The site on this target sets acidic and basic residues almost side by side. Glu77, Asp79 and Glu81 lie in loops with Lys76 and Lys78 among them, and Asp25 lies in another loop. Beyond them, His13, Asn16, Trp37, Ser41, Ala42 and Phe105 form a surface that mixes aromatic, polar and small side chains. A binder therefore has to place each charge with care, and also offer something that can both pack and hydrogen bond.

The target is the ryanodine receptor Ryr domain-containing protein, and the sequence shown may be a single domain of it. The binder is a 64-residue minibinder whose two helices and C-terminal tail all reach the target. Everything described here is computed: a model predicts each complex and judges its interface, and no experiment has tested any of it.

Target sequence: MNQNIELIAKVCHSVNKAYCESINDFSQVDWEDAPEWQVDSAINGVKYHLENDVTPEQSHESWLKQKLEEGWVYGKEKDAELKTHPCIMRYDELPKRQQAKDKLFKSVVDSFKGQQHV
Starting binder, the first parent sequence: MAGLSRRERRESRRAYRRRLRRARPRLRRLRRQRLRNGGGDPMAAFPPEEQEMIELAQMNDDYY

Modelled complex:
Amino acid sequence: MNQNIELIAKVCHSVNKAYCESINDFSQVDWEDAPEWQVDSAINGVKYHLENDVTPEQSHESWLKQKLEEGWVYGKEKDAELKTHPCIMRYDELPKRQQAKDKLFKSVVDSFKGQQHV
Amino acid sequence: MAGLSRRERRESRRAYRRRLRRARPRLRRLRRQRLRNGGGDPMAAFPPEEQEMIELAQMNDDYY
Repeated sequence: MNQNIELIAKVCHSVNKAYCESINDFSQVDWEDAPEWQVDSAINGVKYHLENDVTPEQSHESWLKQKLEEGWVYGKEKDAELKTHPCIMRYDELPKRQQAKDKLFKSVVDSFKGQQHV
Repeated sequence: MAGLSRRERRESRRAYRRRLRRARPRLRRLRRQRLRNGGGDPMAAFPPEEQEMIELAQMNDDYY
């Protein structure tokens, strides 16, 4: 069961990396090279979608609520020291390309839970 | 031009990431300077290509 969650997270990351490259963002590394915080965030996201039937908007709003509780605020530049992040906003205010990433993540997780194991 | 091999494409992506890794700390330093001393948008100090690289990467780091 834990191996299944990590496999799903790896697929989510691979899809994200491919999507980023389709919009000329080559910043993402392979899953095997991803930093621990990113791996953890992907695994947590998979668990969240497996345990809840949430929309991409609800998932973003959950992430946003957690960041606000941690003291993060909106900033044009991401800065972990100042706790600024450009996605500290409501889902409907995100650029369409960012909303697409949230939809892709949910779609990948749903493909593993709904048609194969219900 | 002849097509790039899988190895050459991988090396080009690594160079992209190295450039990004150097640019982001420079942006943070400039932002802190502008917060202390005033000034315009710190992103404007970068070439347009680097501006796009930084903008896209900043929004794609987290999942949940």

In the starting complex, binder helix 1 lays arginines along the acidic loops, with Arg31 forming salt bridges to target Glu77 and Asp79, and Arg32 to Asp79 and Glu81. At the other end, binder Tyr63 packs among His13, Asn16, Gln38, Ser41, Ala42 and Phe105.

The first candidate carries three mutations, Gln58 to Asp, Asp61 to Arg and Tyr64 to Ser. In the parent sequence, Gln58 packs on target Glu77 and Lys78 and hydrogen bonds to the backbone of Lys78. Asp61 forms a salt bridge with Lys78 and packs on Trp37, while Tyr64 packs on Gly45. The combination is predicted to be strongly harmful, and the parent sequence stays. The model settles on no reliable placement for this binder, so no new contacts can be read, and the old ones do not show which mutation is responsible.

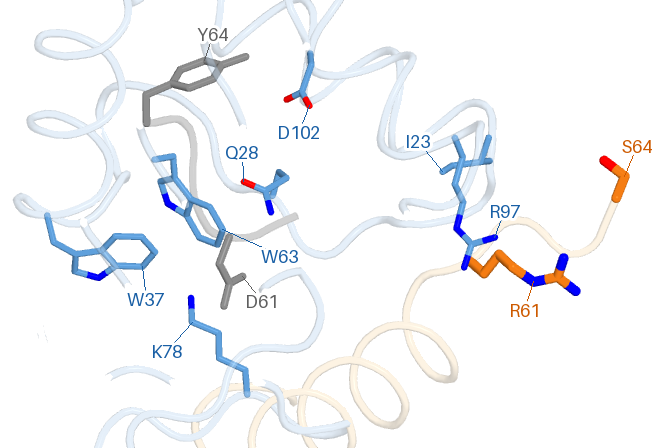
Asp61 to Arg and Tyr64 to Ser laid onto the parent pose, with old side chains gray, new ones orange, and target residues including Trp37, Trp63, Lys78 and Asp102 blue. Each close-up shows one of several predicted models, with close polar atoms joined by dashes; the text goes by what most predictions agree on, which may be fewer bonds.

The second candidate combines Leu20 to Gly, Arg28 to Gln and Asp62 to Asn. Leu20 packs on target Ser27 from helix 1, Arg28 only grazes Asp79, and Asp62, in the tail, pairs with Lys78 and hydrogen bonds to His85. Together these mutations are predicted to be very harmful, and the parent sequence is kept. The new interface cannot be read with confidence. One likely factor is that asparagine has no charge to offer a lysine, though the other two changes may matter as much.

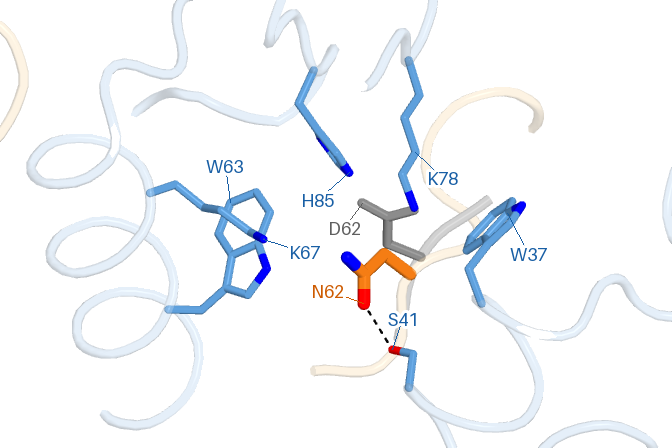
Asp62 to Asn, with target residues including Lys67, Lys78 and His85.

Next come Ala57 to Arg and Asp61 to Arg. Ala57, on helix 2, makes only slight contact with target Asp25 and Ser27, whereas Asp61 holds its salt bridge to Lys78 and its packing on Trp37. A large harmful effect is predicted for the pair, so the parent sequence is unchanged. No dependable pose emerges. The long side chain of Arg57 may simply be too big for a place where alanine fits closely, but this pair cannot separate the two positions.

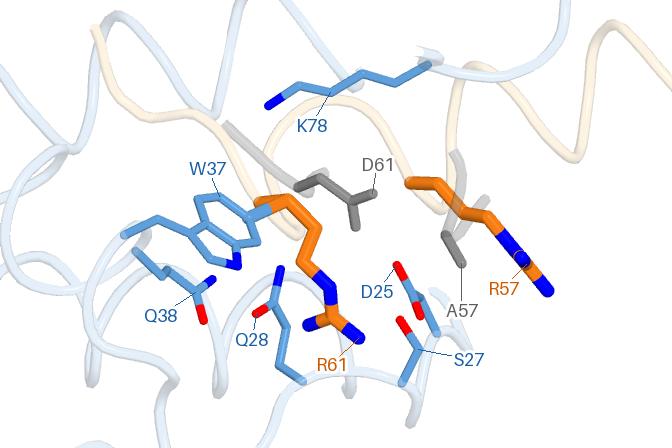
Ala57 to Arg and Asp61 to Arg, with target residues including Asp25, Ser27, Trp37 and Lys78.

A related candidate keeps Asp61 and joins Ala57 to Arg with Gln58 to Asp. These neighbors on helix 2 face different parts of the target, Ala57 lying near Asp25 and Ser27, and Gln58 packing on Glu77 and Lys78. This candidate too is predicted to be harmful by a wide margin, and it is not carried forward. Its contacts are left undefined. The size of Arg57 is again a possible reason, with the effect of Asp58 still unresolved.

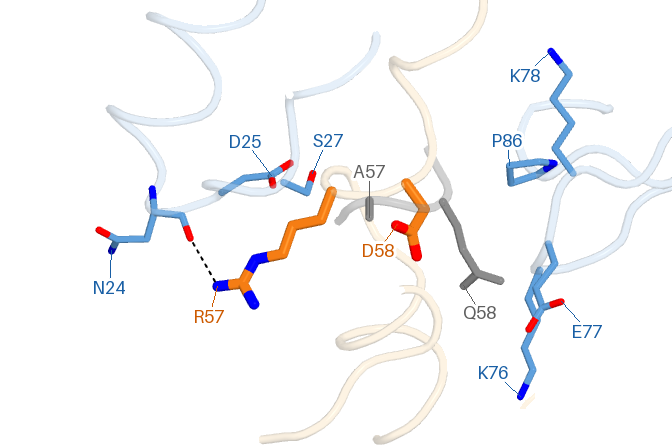
Ala57 to Arg and Gln58 to Asp, with target residues including Asp25, Ser27, Glu77 and Lys78.

Met43 to His and Tyr64 to Leu are then tried together. Met43, in the loop between the helices, comes only just within reach of target Glu77, and Tyr64 packs on Gly45 near the end of the tail. The prediction is strongly harmful, and the parent sequence remains in place. The model gives no trustworthy view of His43 or Leu64. The contacts at stake are so modest that they do not explain a loss of this size.

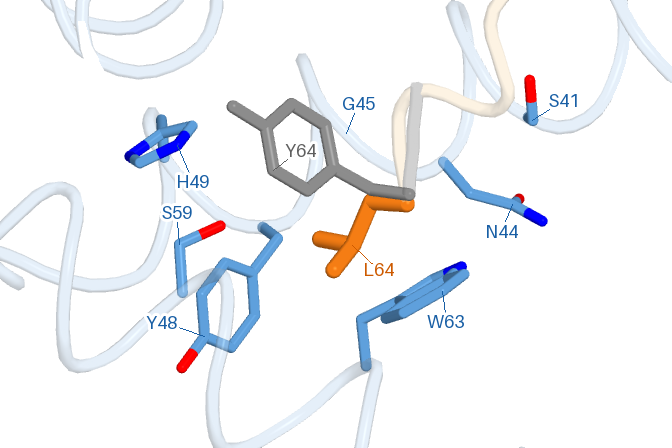
Tyr64 to Leu, with target residues including Ser41, Asn44, Gly45 and Tyr48.

The sixth candidate brings together Ala57 to Arg, Gln58 to Asp and Asp61 to Arg. The residues replaced are the small Ala57 beside Asp25 and Ser27, Gln58 with its hydrogen bond to the Lys78 backbone, and Asp61 with its salt bridge to Lys78. The trio is predicted to be very harmful, and the parent sequence does not change. The interface is again unresolved. Bulk at position 57 would fit the result, but nothing so far isolates it.

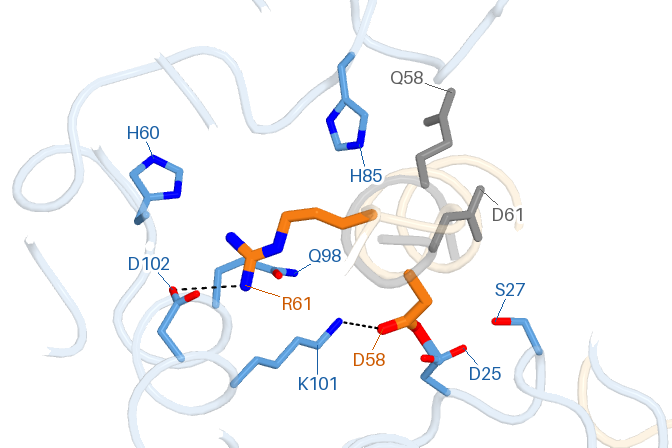
Ala57 to Arg, Gln58 to Asp and Asp61 to Arg are the candidate's mutations; the close-up shows Gln58 to Asp and Asp61 to Arg, with target residues including His60, Lys101 and Asp102.

Three changes on helix 1 follow: Tyr16 to Phe, Leu27 to Pro and Leu35 to Ser. Tyr16 packs on target Phe26 and Ser27, Leu27 packs on Glu77, and Leu35 just brushes Leu82. Their combined effect is predicted to be harmful, and large, leaving the parent sequence as it was. No firm pose is available. Proline is a poor fit within a helix, so Pro27 probably disturbs the segment that presents the arginines, although the other two mutations are not cleared.

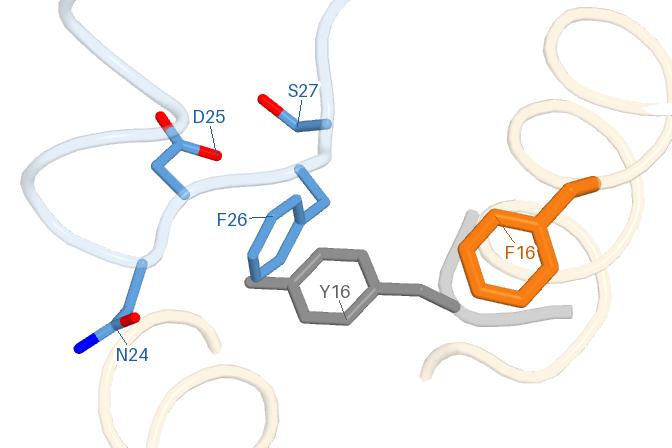
Tyr16 to Phe laid onto the parent pose, with target residues Asn24, Asp25, Phe26 and Ser27.

Another candidate pairs Tyr16 to Leu with Gln58 to Arg. Tyr16 again gives up its aromatic packing on Phe26 and its contact with Ser27, and Gln58 its packing on Glu77 and Lys78. The pair is predicted to be greatly harmful, and the parent sequence holds. Neither new side chain can be placed reliably. Arg58 would bring a positive charge up to Lys78, a plausible source of repulsion, even with Glu77 next door.

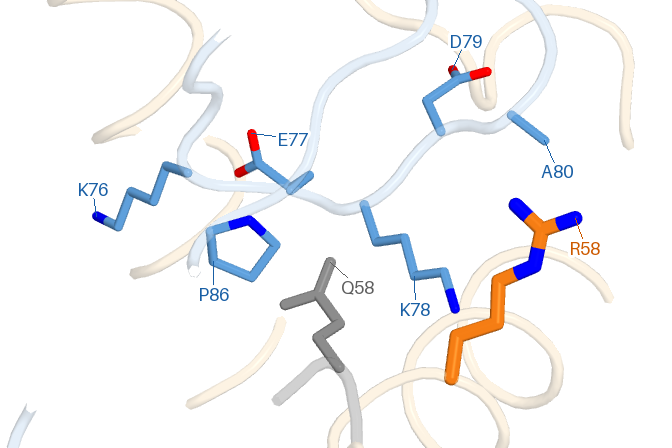
Gln58 to Arg laid onto the parent pose, with target residues including Glu77, Lys78 and Pro86.

Arg28 to Lys and Leu56 to Phe are the next mutations. Arg28 has only a marginal contact with target Asp79, and Leu56, on helix 2, packs on Asp25 and Arg97. The pair is predicted to be plainly harmful, if less severely than the candidates before it, and the parent sequence stays. The new contacts remain uncertain. Since lysine preserves the charge at position 28, the larger Phe56 is the likelier problem, but the two are not tested apart.

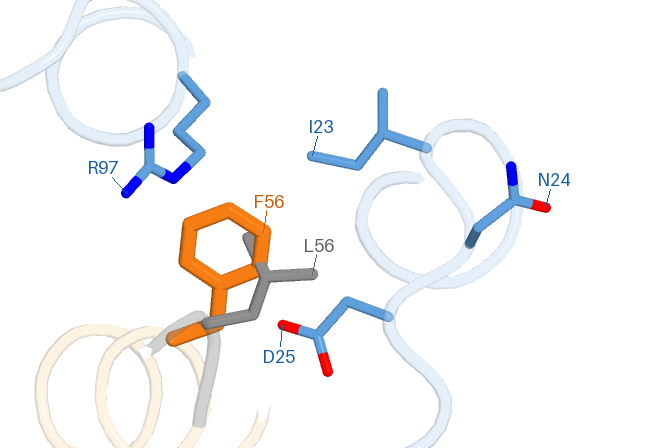
Leu56 to Phe, with target residues Ile23, Asn24, Asp25 and Arg97.

The tenth candidate has two mutations, Gln58 to Asp and Asp61 to Arg. Gln58 starts with its packing on Glu77 and Lys78 and its hydrogen bond to the Lys78 backbone; Asp61 starts with its Lys78 salt bridge, its packing on Trp37 and a backbone hydrogen bond to Gln38. This pair is predicted to be strongly helpful, and it becomes the new parent sequence. Asp58 keeps the hydrogen bond to the Lys78 backbone and also packs on Pro86. Arg61 turns to a different set of partners, with a salt bridge to target Asp102, a hydrogen bond to His60 and packing on Trp63. The likely reason is better charge matching, with a negative side chain near Lys78 and a positive one at Asp102. Comparison with earlier candidates is instructive: adding Arg57 to this same pair turns a large predicted gain into a large predicted loss, and so does adding Ser64.

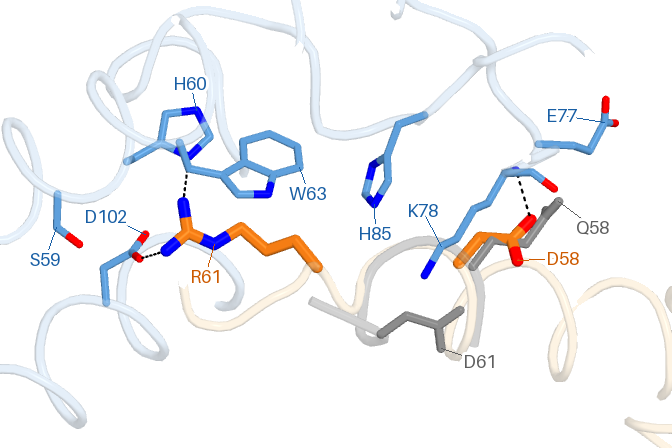
Gln58 to Asp and Asp61 to Arg, with the old binder laid onto the new pose and target residues including His60, Trp63, Lys78 and Asp102.

From this new parent sequence, a candidate takes Arg28 to His, Ala57 to Arg and Tyr64 to Ser. Arg28 now packs on target Asp79, Ala57 still sits lightly against Asp25 and Ser27, and Tyr64 packs on Asn44, Gly45 and Tyr48. The set is predicted to be highly harmful and is dropped. Its interface is not defined. Arg57 and Ser64 each spoil the Asp58 and Arg61 pair when added singly, so the loss is no surprise, whatever His28 contributes.

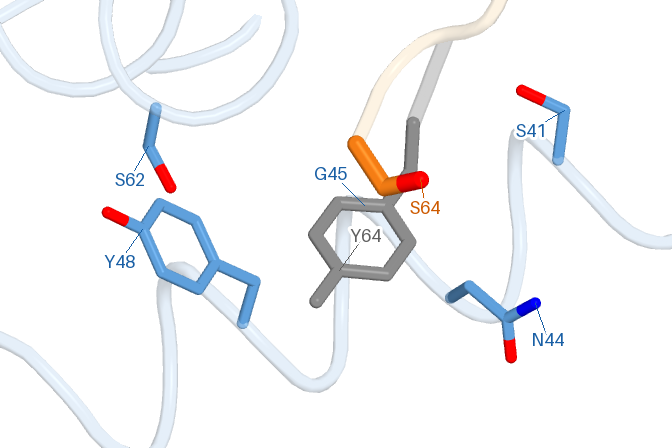
Tyr64 to Ser, with target residues including Ser41, Asn44, Gly45 and Tyr48.

Asp58 to Ser, Arg61 to Glu and Tyr64 to Phe are combined next. They replace the Asp58 contacts with Glu77, Lys78 and Pro86, the Arg61 salt bridge to Asp102, and the Tyr64 packing on Asn44, Gly45 and Tyr48. The prediction is severely harmful, and the parent sequence is retained. No new contacts can be trusted. Glu61 would set a negative charge against Asp102, which probably contributes, though the shares of the other two are unknown.

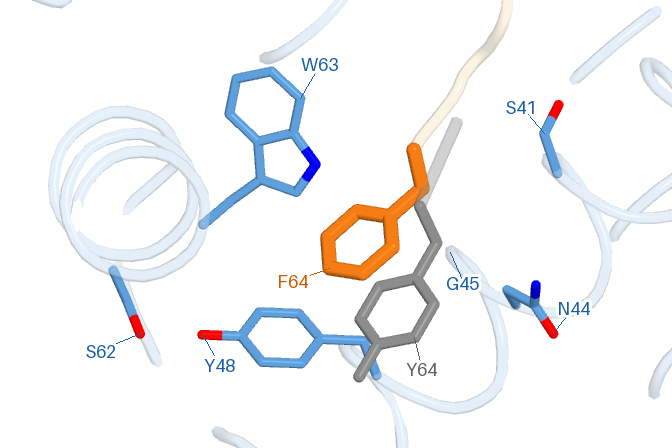
Tyr64 to Phe, with target residues including Asn44, Gly45, Tyr48 and Trp63.

Ala57 to Val and Asp62 to Gly make up the next candidate. Ala57 has its usual light contact with Asp25 and Ser27, while Asp62 now forms a salt bridge with target Lys67. Together they are predicted to be harmful to a large degree, and the parent sequence is kept. The pose is too uncertain to interpret. Glycine has no side chain to pair with Lys67, a probable cost, and the added bulk of Val57 may be another.

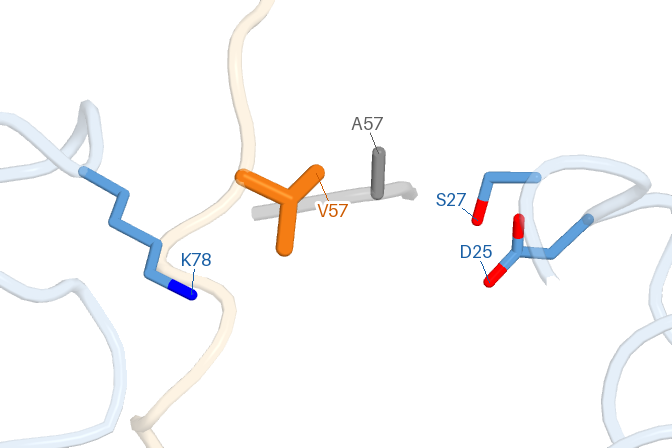
Ala57 to Val laid onto the parent pose, with target residues Asp25, Ser27 and Lys78.

Then come Leu56 to Thr, Asn60 to Glu and Arg61 to His. Leu56 packs on target Asn24 and Asp25. Asn60 hydrogen bonds to Asp25, Gln28 and Lys101, with a further backbone hydrogen bond to His85, and Arg61 reaches Asp102, His60 and Trp63. This candidate is predicted to be very harmful and goes no further. The model offers no clear replacement contacts. Histidine is usually mostly uncharged near neutral pH, so a weaker attraction to Asp102 is one likely cause among three possible ones.

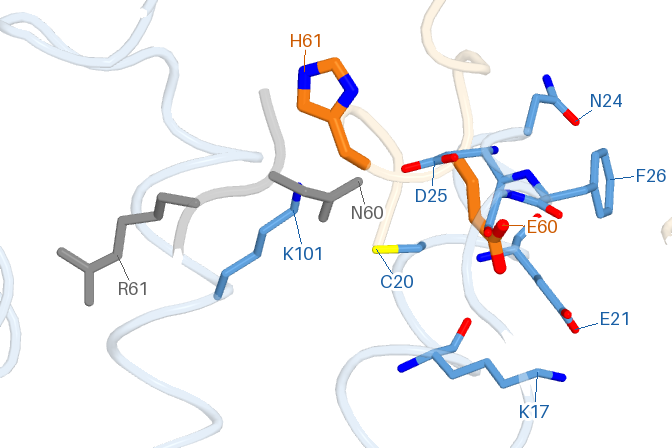
Asn60 to Glu and Arg61 to His laid onto the parent pose, with target residues including Glu21, Asp25, Ser27 and Lys101.

Arg13 to Lys and Asp58 to Tyr are tested as a pair. Arg13, on helix 1, packs on target Phe26 but lies close to Lys17, a like charge; Asp58 packs on Glu77, Lys78 and Pro86. The effect is predicted to be harmful and large, so the parent sequence stands. Neither replacement has a reliable position. Tyr58 gives up the negative charge beside Lys78, which probably hurts, while Lys13 leaves the like charge near Lys17 in place.

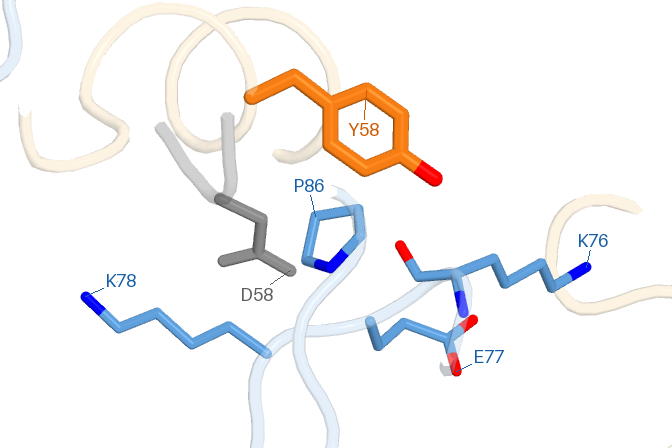
Asp58 to Tyr laid onto the parent pose, with target residues Lys76, Glu77, Lys78 and Pro86.

A further candidate carries Arg13 to Ala, Arg21 to Ala and Tyr64 to Ser. Arg13 packs on Phe26 near the like-charged Lys17, Arg21 has no steady contact with the target, and Tyr64 packs on Asn44, Gly45 and Tyr48. The three together are predicted to be plainly helpful, and they are carried forward as the parent sequence. Ala13 retains only a faint contact with Phe26, and Ala21 still has none. Ser64 packs on Ser41 and Asn44 and hydrogen bonds to the Ser41 backbone, and Arg61 gains packing on Cys87 and a hydrogen bond to the Gln98 backbone. Relief of the like charge at Lys17 is a likely part of the gain. Ser64 without the two alanines is predicted to be harmful on the same Asp58 and Arg61 background, so the alanines make the difference in its presence, though which one matters is not shown.

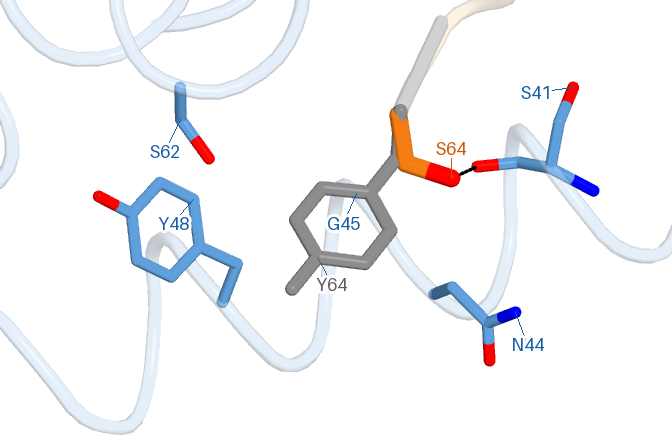
Tyr64 to Ser, with target residues including Ser41, Asn44, Gly45 and Tyr48.

Leu56 to Tyr and Tyr63 to Phe follow. Leu56 packs on Asn24 and Asp25. Tyr63 hydrogen bonds to target His13 and Asn16, packs on both and on Gln38, Ser41, Ala42 and Phe105, and makes a backbone hydrogen bond to Ser41. The pair is predicted to be extremely harmful, and the parent sequence is unaltered. No sound pose is found. Phenylalanine keeps the ring but lacks the hydroxyl, so the side-chain hydrogen bonds to His13 and Asn16 would be lost; the bulkier Tyr56 may also contribute.

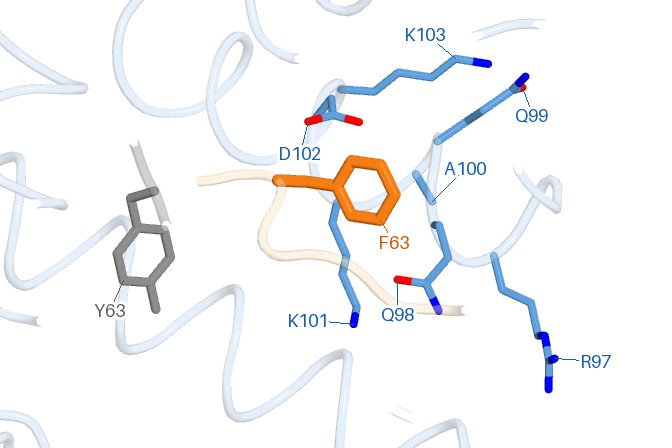
Tyr63 to Phe laid onto the parent pose, with target residues including Arg97, Gln98, Lys101 and Asp102.

Leu20 to Tyr, Arg32 to Tyr and Asp62 to Pro form another candidate. Leu20 packs on Ser27, Arg32 packs on and forms a salt bridge with target Glu81, and Asp62 pairs with Lys67. The combination is predicted to be heavily harmful, and the parent sequence remains. The new contacts cannot be established. Two salt bridges lose their charged binder partner at once, which is a reasonable explanation, though Tyr20 may add to the loss.

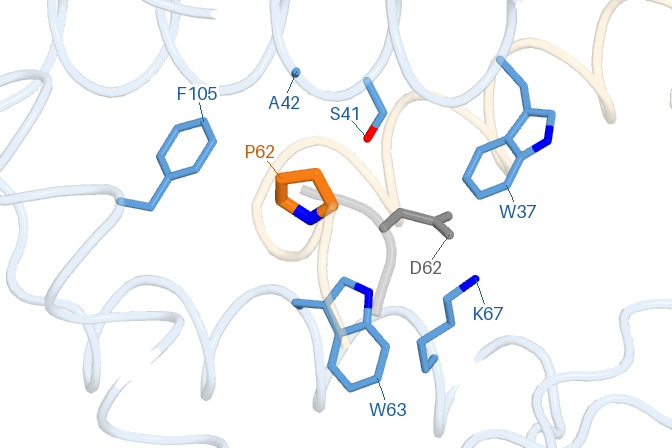
Asp62 to Pro, with target residues including Trp37, Ser41, Lys67 and Phe105.

The best design overall is therefore the one with Ala13, Ala21, Asp58, Arg61 and Ser64, which is predicted to be far better than the starting binder.

Final binder sequence: MAGLSRRERRESARAYRRRLARARPRLRRLRRQRLRNGGGDPMAAFPPEEQEMIELADMNRDYS

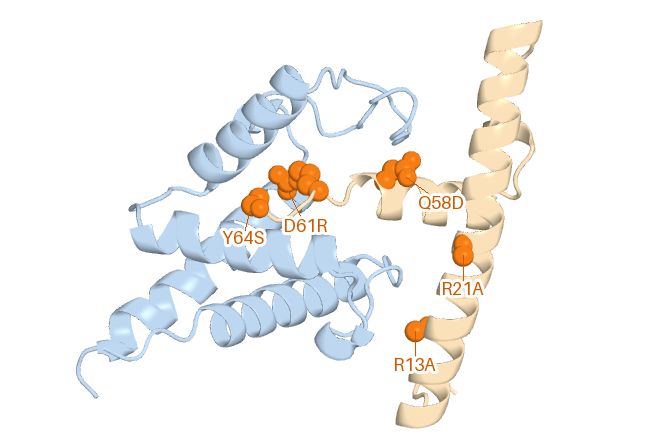
The whole final complex, with the target pale blue, the binder pale orange, and the side chains that differ from the start as orange spheres.

Taken together, the predictions favor a binder that matches this target's charges one by one. Along helix 1, arginines at positions 31 and 32 face the acidic Glu77, Asp79 and Glu81, and Arg17 hydrogen bonds to the Gln28 backbone. Positions 17 and 31 are never varied, so their value is inferred from contacts alone. Where helix 1 nears Lys17, a small neutral residue at position 13 seems preferable to a positive one, though it is tested only alongside other changes.

The clearest lesson lies at positions 58 and 61, where Asp58 beside Lys78 and Arg61 against Asp102 succeed as a pair. Serine or tyrosine at 58, and glutamate or histidine at 61, appear only in losing combinations. Position 57 should stay small, because arginine there is enough to undo that pair. Position 56 seems to want a leucine-sized hydrophobic side chain, and position 62 a negative charge for Lys67, but both rest on mutations made in company. Tyr63 is best kept for its aromatic packing and its hydrogen bonds to His13 and Asn16, with the same caution.

Position 64 depends on its surroundings: serine is predicted to help only when Ala13 and Ala21 are present. What the predictions advise against is bulk at position 57, proline within helix 1, and charges placed near their own kind.